Side-chain swaps in a nanobody against the NrdR ATP-cone domain

The surface this nanobody covers is mostly helical, mixing nonpolar side chains with charged ones. It belongs to the ATP-cone domain of the transcriptional repressor NrdR from Salmonella paratyphi B.

Target sequence: PRVIKSNDVREPFNEDKLRSGMLRALEKRPVSADDVEMALNHIKSQLRATGEREVPSKMIGNLVMEQLKKLDKVAYIRFASVYRSFEDIKD

Starting nanobody: QLQLVESGGGLVQAGGSMRLSCAASGFILLLDVGWHRQAPGKQRELVAKIVFRTIYYDDSVKGRFTISRDNTKNTVYLQMNSLKVEDTAVYYCAAELNLLFWKKTYWGQGTQVTVSS

A model of the two together, with the target as the first chain:
Amino acid sequence: PRVIKSNDVREPFNEDKLRSGMLRALEKRPVSADDVEMALNHIKSQLRATGEREVPSKMIGNLVMEQLKKLDKVAYIRFASVYRSFEDIKD
Amino acid sequence: QLQLVESGGGLVQAGGSMRLSCAASGFILLLDVGWHRQAPGKQRELVAKIVFRTIYYDDSVKGRFTISRDNTKNTVYLQMNSLKVEDTAVYYCAAELNLLFWKKTYWGQGTQVTVSS
Repeated sequence: PRVIKSNDVREPFNEDKLRSGMLRALEKRPVSADDVEMALNHIKSQLRATGEREVPSKMIGNLVMEQLKKLDKVAYIRFASVYRSFEDIKD
Repeated sequence: QLQLVESGGGLVQAGGSMRLSCAASGFILLLDVGWHRQAPGKQRELVAKIVFRTIYYDDSVKGRFTISRDNTKNTVYLQMNSLKVEDTAVYYCAAELNLLFWKKTYWGQGTQVTVSS
């Protein structure tokens, strides 16, 4: 699907952006590459299940945080602190 | 709101050295960090940047400047050696969120660096 950013700009879904973001949050954490790929595949499956041609970037951010929480709580906290700072600015 | 505060600027003679520091009010681990500078009458230009594990330098400062970060202190540094008069500028710390689909740049207020001949 395409991603609708908060500024109403559309871009194609890019799984490399998701993978890179998750790997940055998981730097030096005891999480295998296989677990990261499984989490990425789960996110992709959830997006397909919506049936939507376009999804908001906020939804993708939330899906990433759900997977990080399952993988490693430290990585989740790292990612969430940045995400909430951005969302607090918008609120 | 993420705030960035630069320090370490001032007056220095050509050939001298100076270290700039940038203290962040929050986590910068997931942010791309860098230094930009703006000389009078010129556009702001990138000096050095850390993108994840990759470091970029403008050609005019390669070999003389070193960017580094201390993630435990949420601090970014710029070590400037062999300074030239042409390095005179206001130096700005920048932190860029470029994660997933979000892009935002946070700027410091700048610190003046003046290199005298």

All structures and binding effects here come from computation, with nothing measured in the laboratory. Residues are numbered sequentially along each chain, not by an antibody scheme. Each variant is made from and compared with the current lead, initially the starting nanobody.

Does L to Y at position 99, in CDR3, strengthen binding to the target?

Result: No, predicted binding gets weaker. Leucine rests against the target's G21 and F79, whereas the tyrosine variant cannot be placed reliably, leaving the cause open.

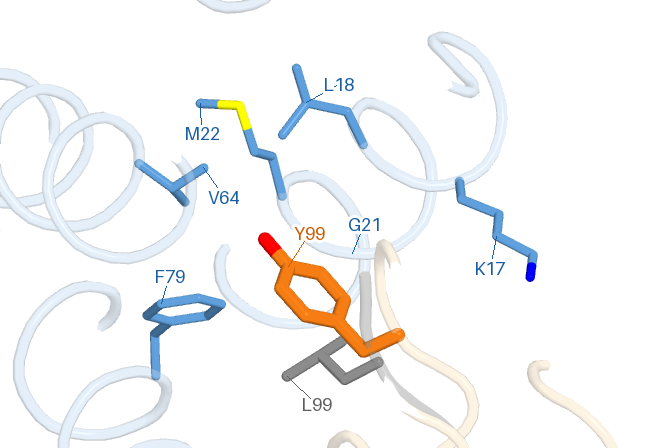
L to Y at position 99 near target G21 and F79, with the old side chain gray, the new one orange and target residues blue. These views use one predicted model apiece and draw its polar contacts as dashes; some don't hold up in repeat predictions, and the text doesn't count them.

What does L to A at position 30, in CDR1, do to binding?

Result: It is predicted to impair binding severely. Leucine contacts target R24, A25, F79 and V82 and makes a backbone hydrogen bond to R24. The variant has no dependable modelled position, but alanine is probably too small to fill this patch.

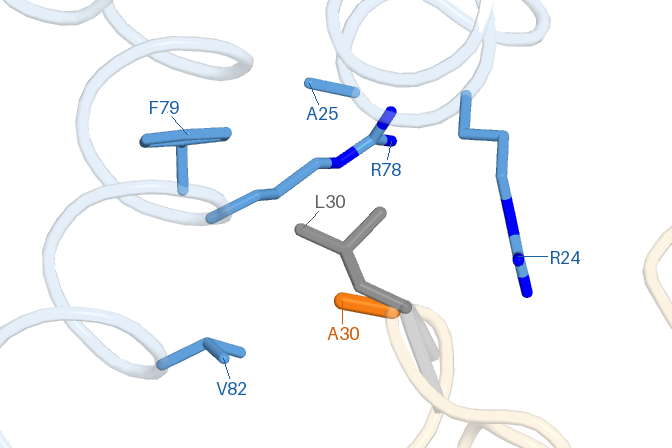
L to A at position 30, overlaid on the earlier design's pose, with target R24, A25, F79 and V82.

Is L to W at position 31, in CDR1, predicted to strengthen or weaken binding?

Result: Neither; predicted binding stays about the same. Leucine only grazes target R24, and tryptophan merely brushes R24 and V82. Binder L99 gains target V82 while binder W102 loses target G61, and the swap is set aside.

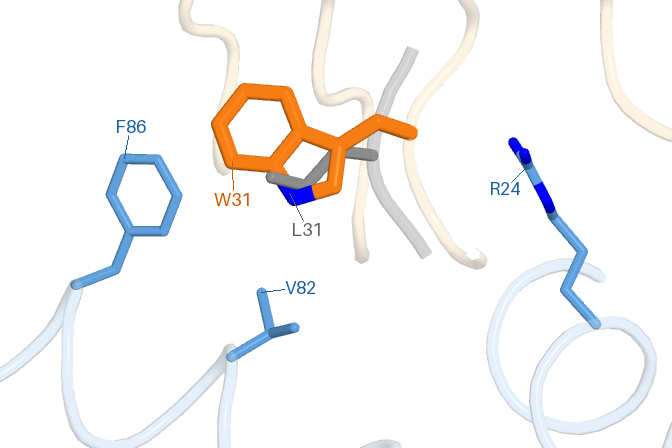
L to W at position 31, with target R24, V82 and F86.

How does F to Y at position 101, in CDR3, rate: helps, hurts, or neutral?

Result: It helps predicted binding, and this variant becomes the current lead. The ring keeps target V3, E11, K17 and I60, gives up L18 and S57, and gains a hydrogen bond to the backbone of N14. The added hydroxyl plausibly supplies a polar anchor while preserving much of the packing. Elsewhere, binder L31 gains a backbone hydrogen bond to target R24, although binder R69 now brings a like charge near that arginine.

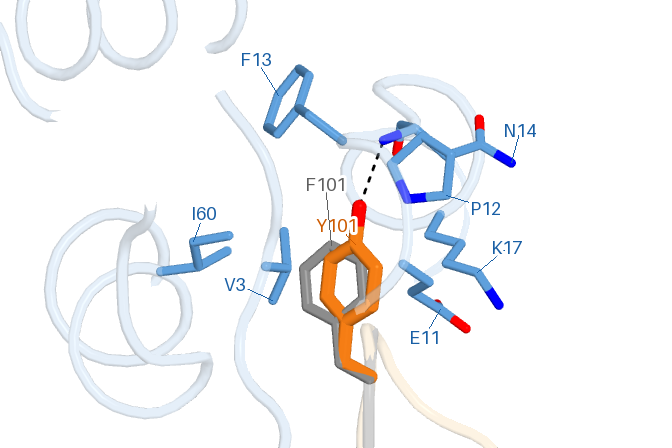
F to Y at position 101, with target V3, E11, N14, K17 and I60.

Does L to E at position 30 strengthen binding?

Result: No, binding is expected to weaken. Leucine in the current lead touches target R24, R78, F79 and V82. Glutamate keeps only V82 and loses the backbone hydrogen bond to R24. A carboxylate seems a poor substitute for nonpolar packing, even with arginines nearby.

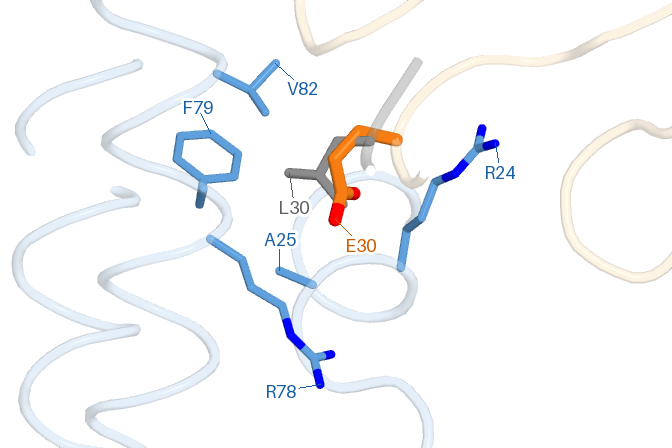
L to E at position 30, with target R24, R78, F79 and V82.

What happens to binding with L to D at position 31?

Result: Predicted binding falls sharply. Leucine now lies against target F86, besides its backbone bond to target R24. No trustworthy arrangement emerges for aspartate, though placing a charge beside that aromatic ring may be costly.

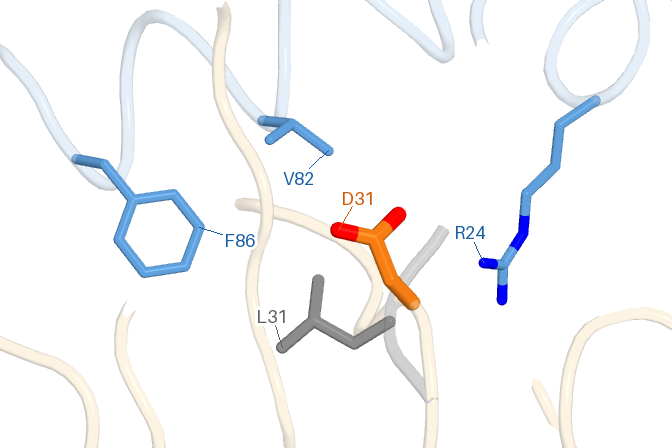
L to D at position 31, overlaid on the earlier design's pose, with target R24, V82 and F86.

Should L to G at position 99 strengthen or weaken binding?

Result: It is predicted to weaken it. Leucine's packing against target F79 disappears, and glycine scarcely reaches target Y83. CDR1 contacts also shift, with backbone hydrogen bonds gained at binder F27 and L29 and lost at L31. Lost nonpolar bulk and a more flexible loop could both contribute.

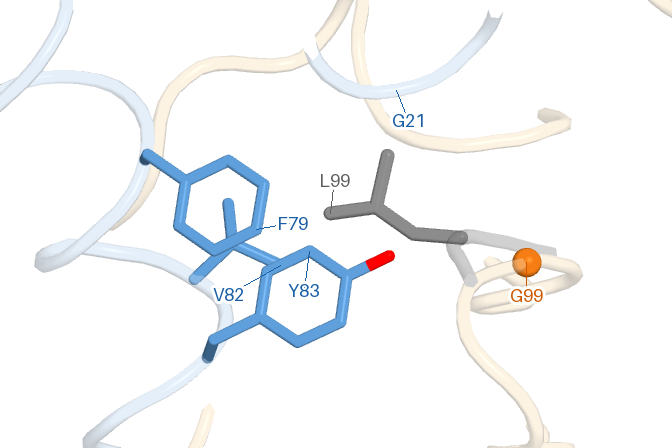
L to G at position 99, with target F79 and Y83.

Does L to G at position 30 help, hurt, or make no difference?

Result: It hurts predicted binding badly. Glycine has no side chain to replace leucine's contacts with target R24, R78, F79 and V82, and the variant's placement is uncertain. Together with alanine and glutamate, it suggests that this site needs both bulk and nonpolar character.

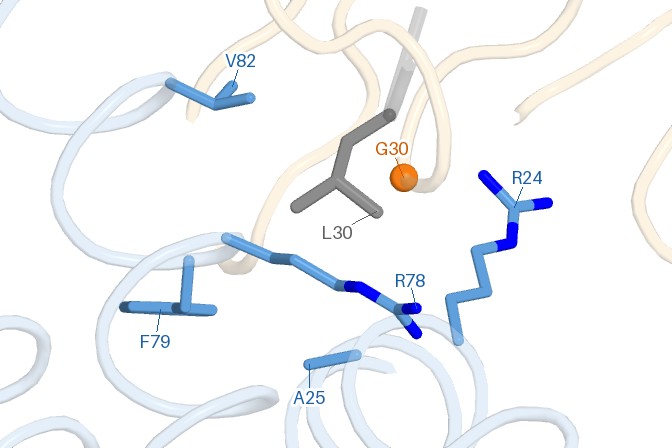
L to G at position 30, with target R24, R78, F79 and V82.

Does L to Q at position 29, in CDR1, strengthen binding?

Result: No, predicted binding stays about the same. Leucine leans on target R78, while glutamine only skims R78 and R24. That packing appears to matter little, and the current lead stands.

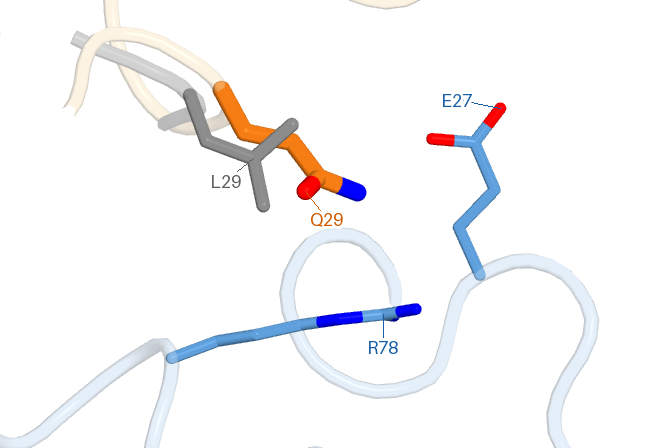
L to Q at position 29, with target E27 and R78.

What does D to I at position 32, in CDR1, do to binding?

Result: It greatly impairs predicted binding. Aspartate forms a salt bridge with target R24, which uncharged isoleucine cannot make. The variant yields no reliable complex, but losing that charge pair is a likely cause.

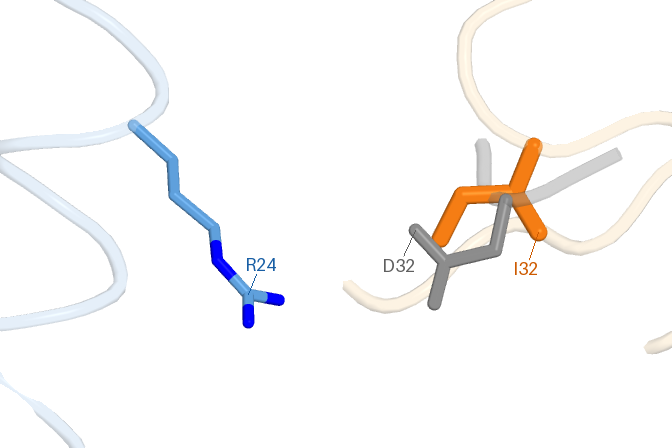
D to I at position 32, with target R24.

Is L to P at position 97, in CDR3, predicted to strengthen or weaken binding?

Result: Predicted to weaken it. Proline retains leucine's contact with target F86 and adds V82, so local contacts do not explain the drop. Its rigid ring may act indirectly, since binder L31 loses its backbone bond to target R24 and binder R53 loses its salt bridge to target E27.

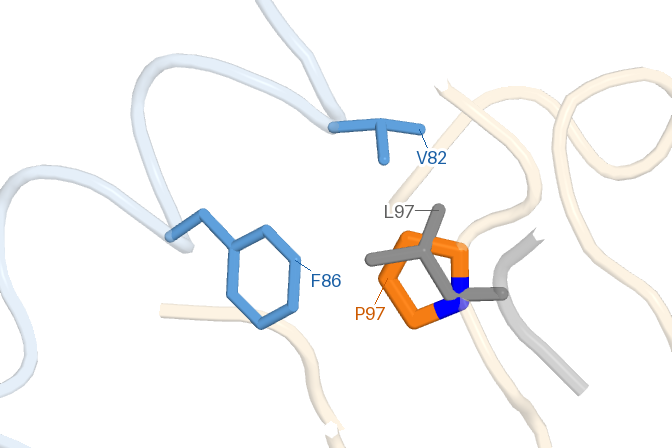
L to P at position 97, with target V82 and F86.

Is R to S at position 53, in CDR2, helpful, harmful, or neutral?

Result: Neutral, by prediction. Arginine touches target E27 and forms a salt bridge with it, whereas serine makes no lasting contact. This charge pair seems dispensable, although the current lead keeps its arginine.

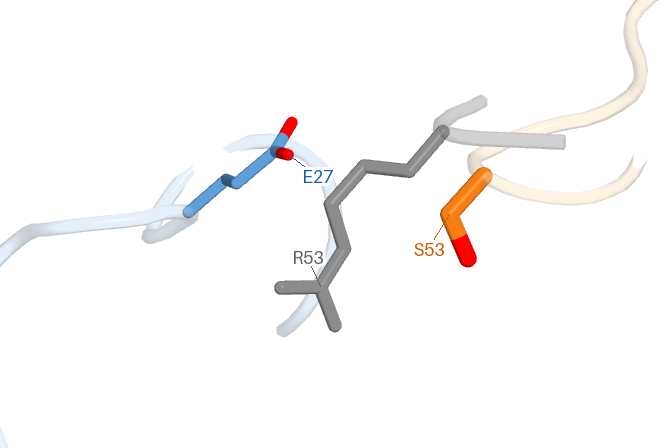
R to S at position 53, with target E27.

Does L to W at position 99 strengthen binding?

Result: No, computed binding is about the same, so leucine stays. Where leucine touches only target F79, tryptophan also reaches K17, L18, G21 and V64. Losses elsewhere, including binder W102's contact with target Y83, may offset the wider coverage.

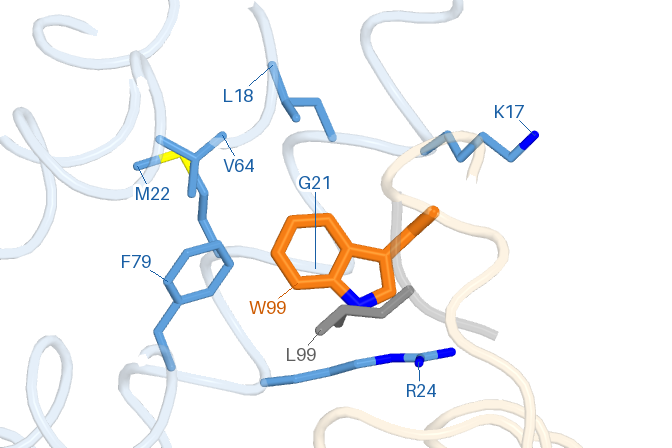
L to W at position 99, with target K17, L18, G21, V64 and F79.

How does W to L at position 102, in CDR3, affect binding?

Result: It enhances predicted binding and joins Y101 in the current lead. Tryptophan sits against target G61, F79 and Y83, while leucine meets Y83, F86 and E87. Binder L99 and L100 both gain contact with target Y83, so the smaller side chain may let the loop settle around that ring. Target R24 loses its backbone bond with binder L31 but is also relieved of the nearby charge of binder R69.

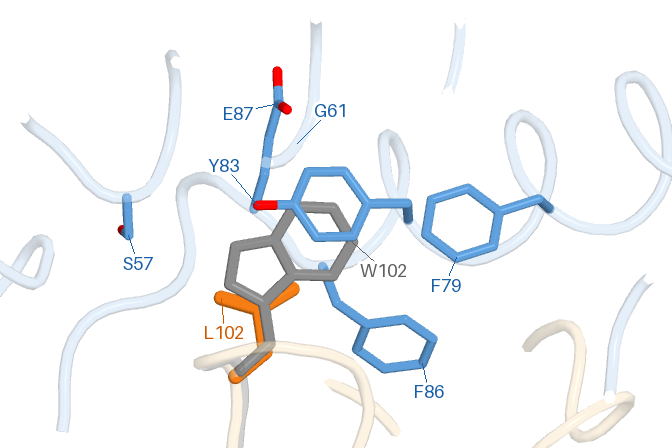
W to L at position 102, with target G61, F79, Y83, F86 and E87.

Is L to Y at position 31 expected to strengthen or weaken binding?

Result: It is predicted to strengthen it, and the swap is carried forward. Leucine packs against target F86, yet tyrosine only grazes R24, V82 and F86, so its own contacts do not explain the gain. CDR1 may sit better overall: binder F27, L29 and L30 pick up target R78, E27 and A25, respectively. Some contacts also go, including binder L30's backbone bond to target R24.

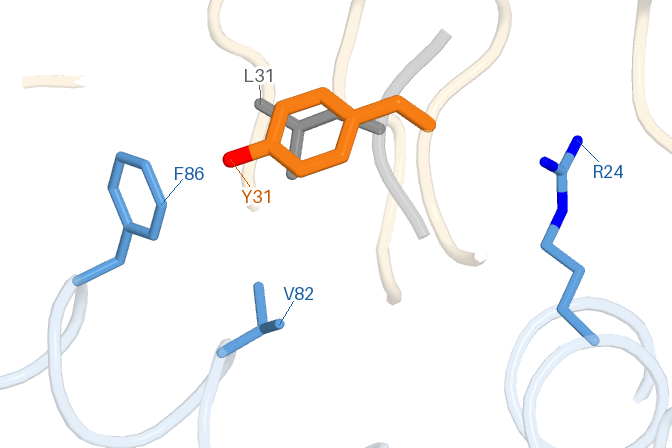
L to Y at position 31, with target R24, V82 and F86.

How does F to L at position 52, in CDR2, rate: helps, hurts, or neutral?

Result: It hurts predicted binding. Phenylalanine spans target L23 and R24, while leucine reaches only R24. The broad ring probably covers this stretch of helix better.

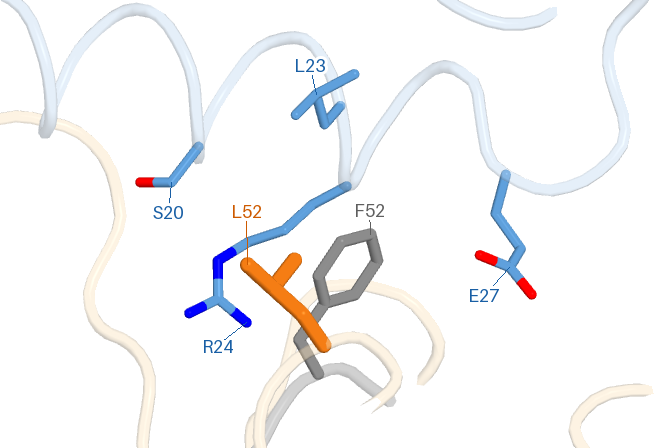
F to L at position 52, with target L23 and R24.

Does L to V at position 99 strengthen binding?

Result: No, modelled binding gets weaker. Leucine now touches target F79 and Y83, but valine keeps only F79, and binder L100 loses target I60. The shorter side chain seems to lack the necessary reach.

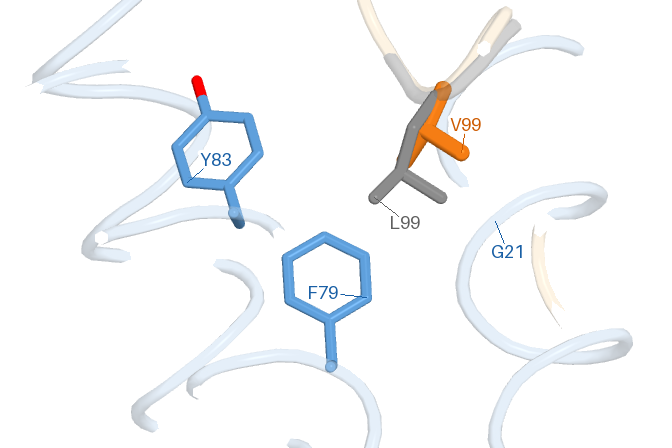
L to V at position 99, with target G21, F79 and Y83.

The best design overall combines F to Y at position 101, W to L at position 102 and L to Y at position 31. Its predicted binding is far better than that of the start, with moderate confidence in the modelled interface.

Final nanobody: QLQLVESGGGLVQAGGSMRLSCAASGFILLYDVGWHRQAPGKQRELVAKIVFRTIYYDDSVKGRFTISRDNTKNTVYLQMNSLKVEDTAVYYCAAELNLLYLKKTYWGQGTQVTVSS

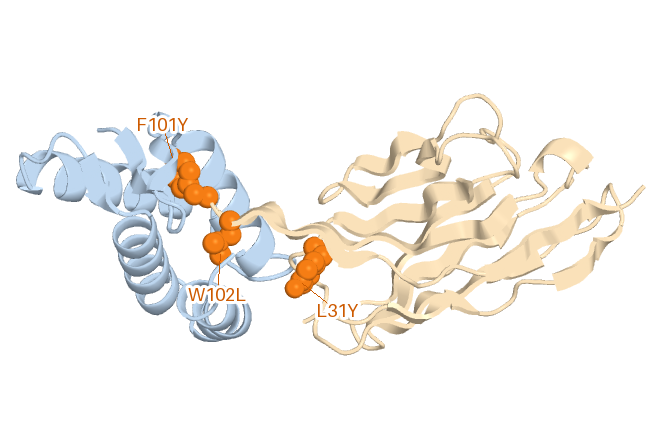
The whole final complex, with the target pale blue, the binder pale orange and side chains that differ from the start as orange spheres.

Against this target, the predictions favor a binder with leucine at position 30 on the patch around target A25 and V82, aspartate at 32 paired with target R24, and phenylalanine at 52 across target L23 and R24. Tyrosine is preferred at binder position 31, despite little direct contact. In CDR3, they favor tyrosine at 101, bonded to the backbone of target N14, and leucines at 97, 99 and 102 against the target's aromatic F79, Y83 and F86. Binder L100 shares that surface but is untested.

The swaps to avoid, by prediction, are small or acidic residues at binder position 30, aspartate at 31, isoleucine at 32, leucine at 52, proline at 97, and glycine, valine or tyrosine at 99. Glutamine at 29, serine at 53 and tryptophan at 99 are tolerated, so neither losing a contact nor adding one necessarily changes predicted binding.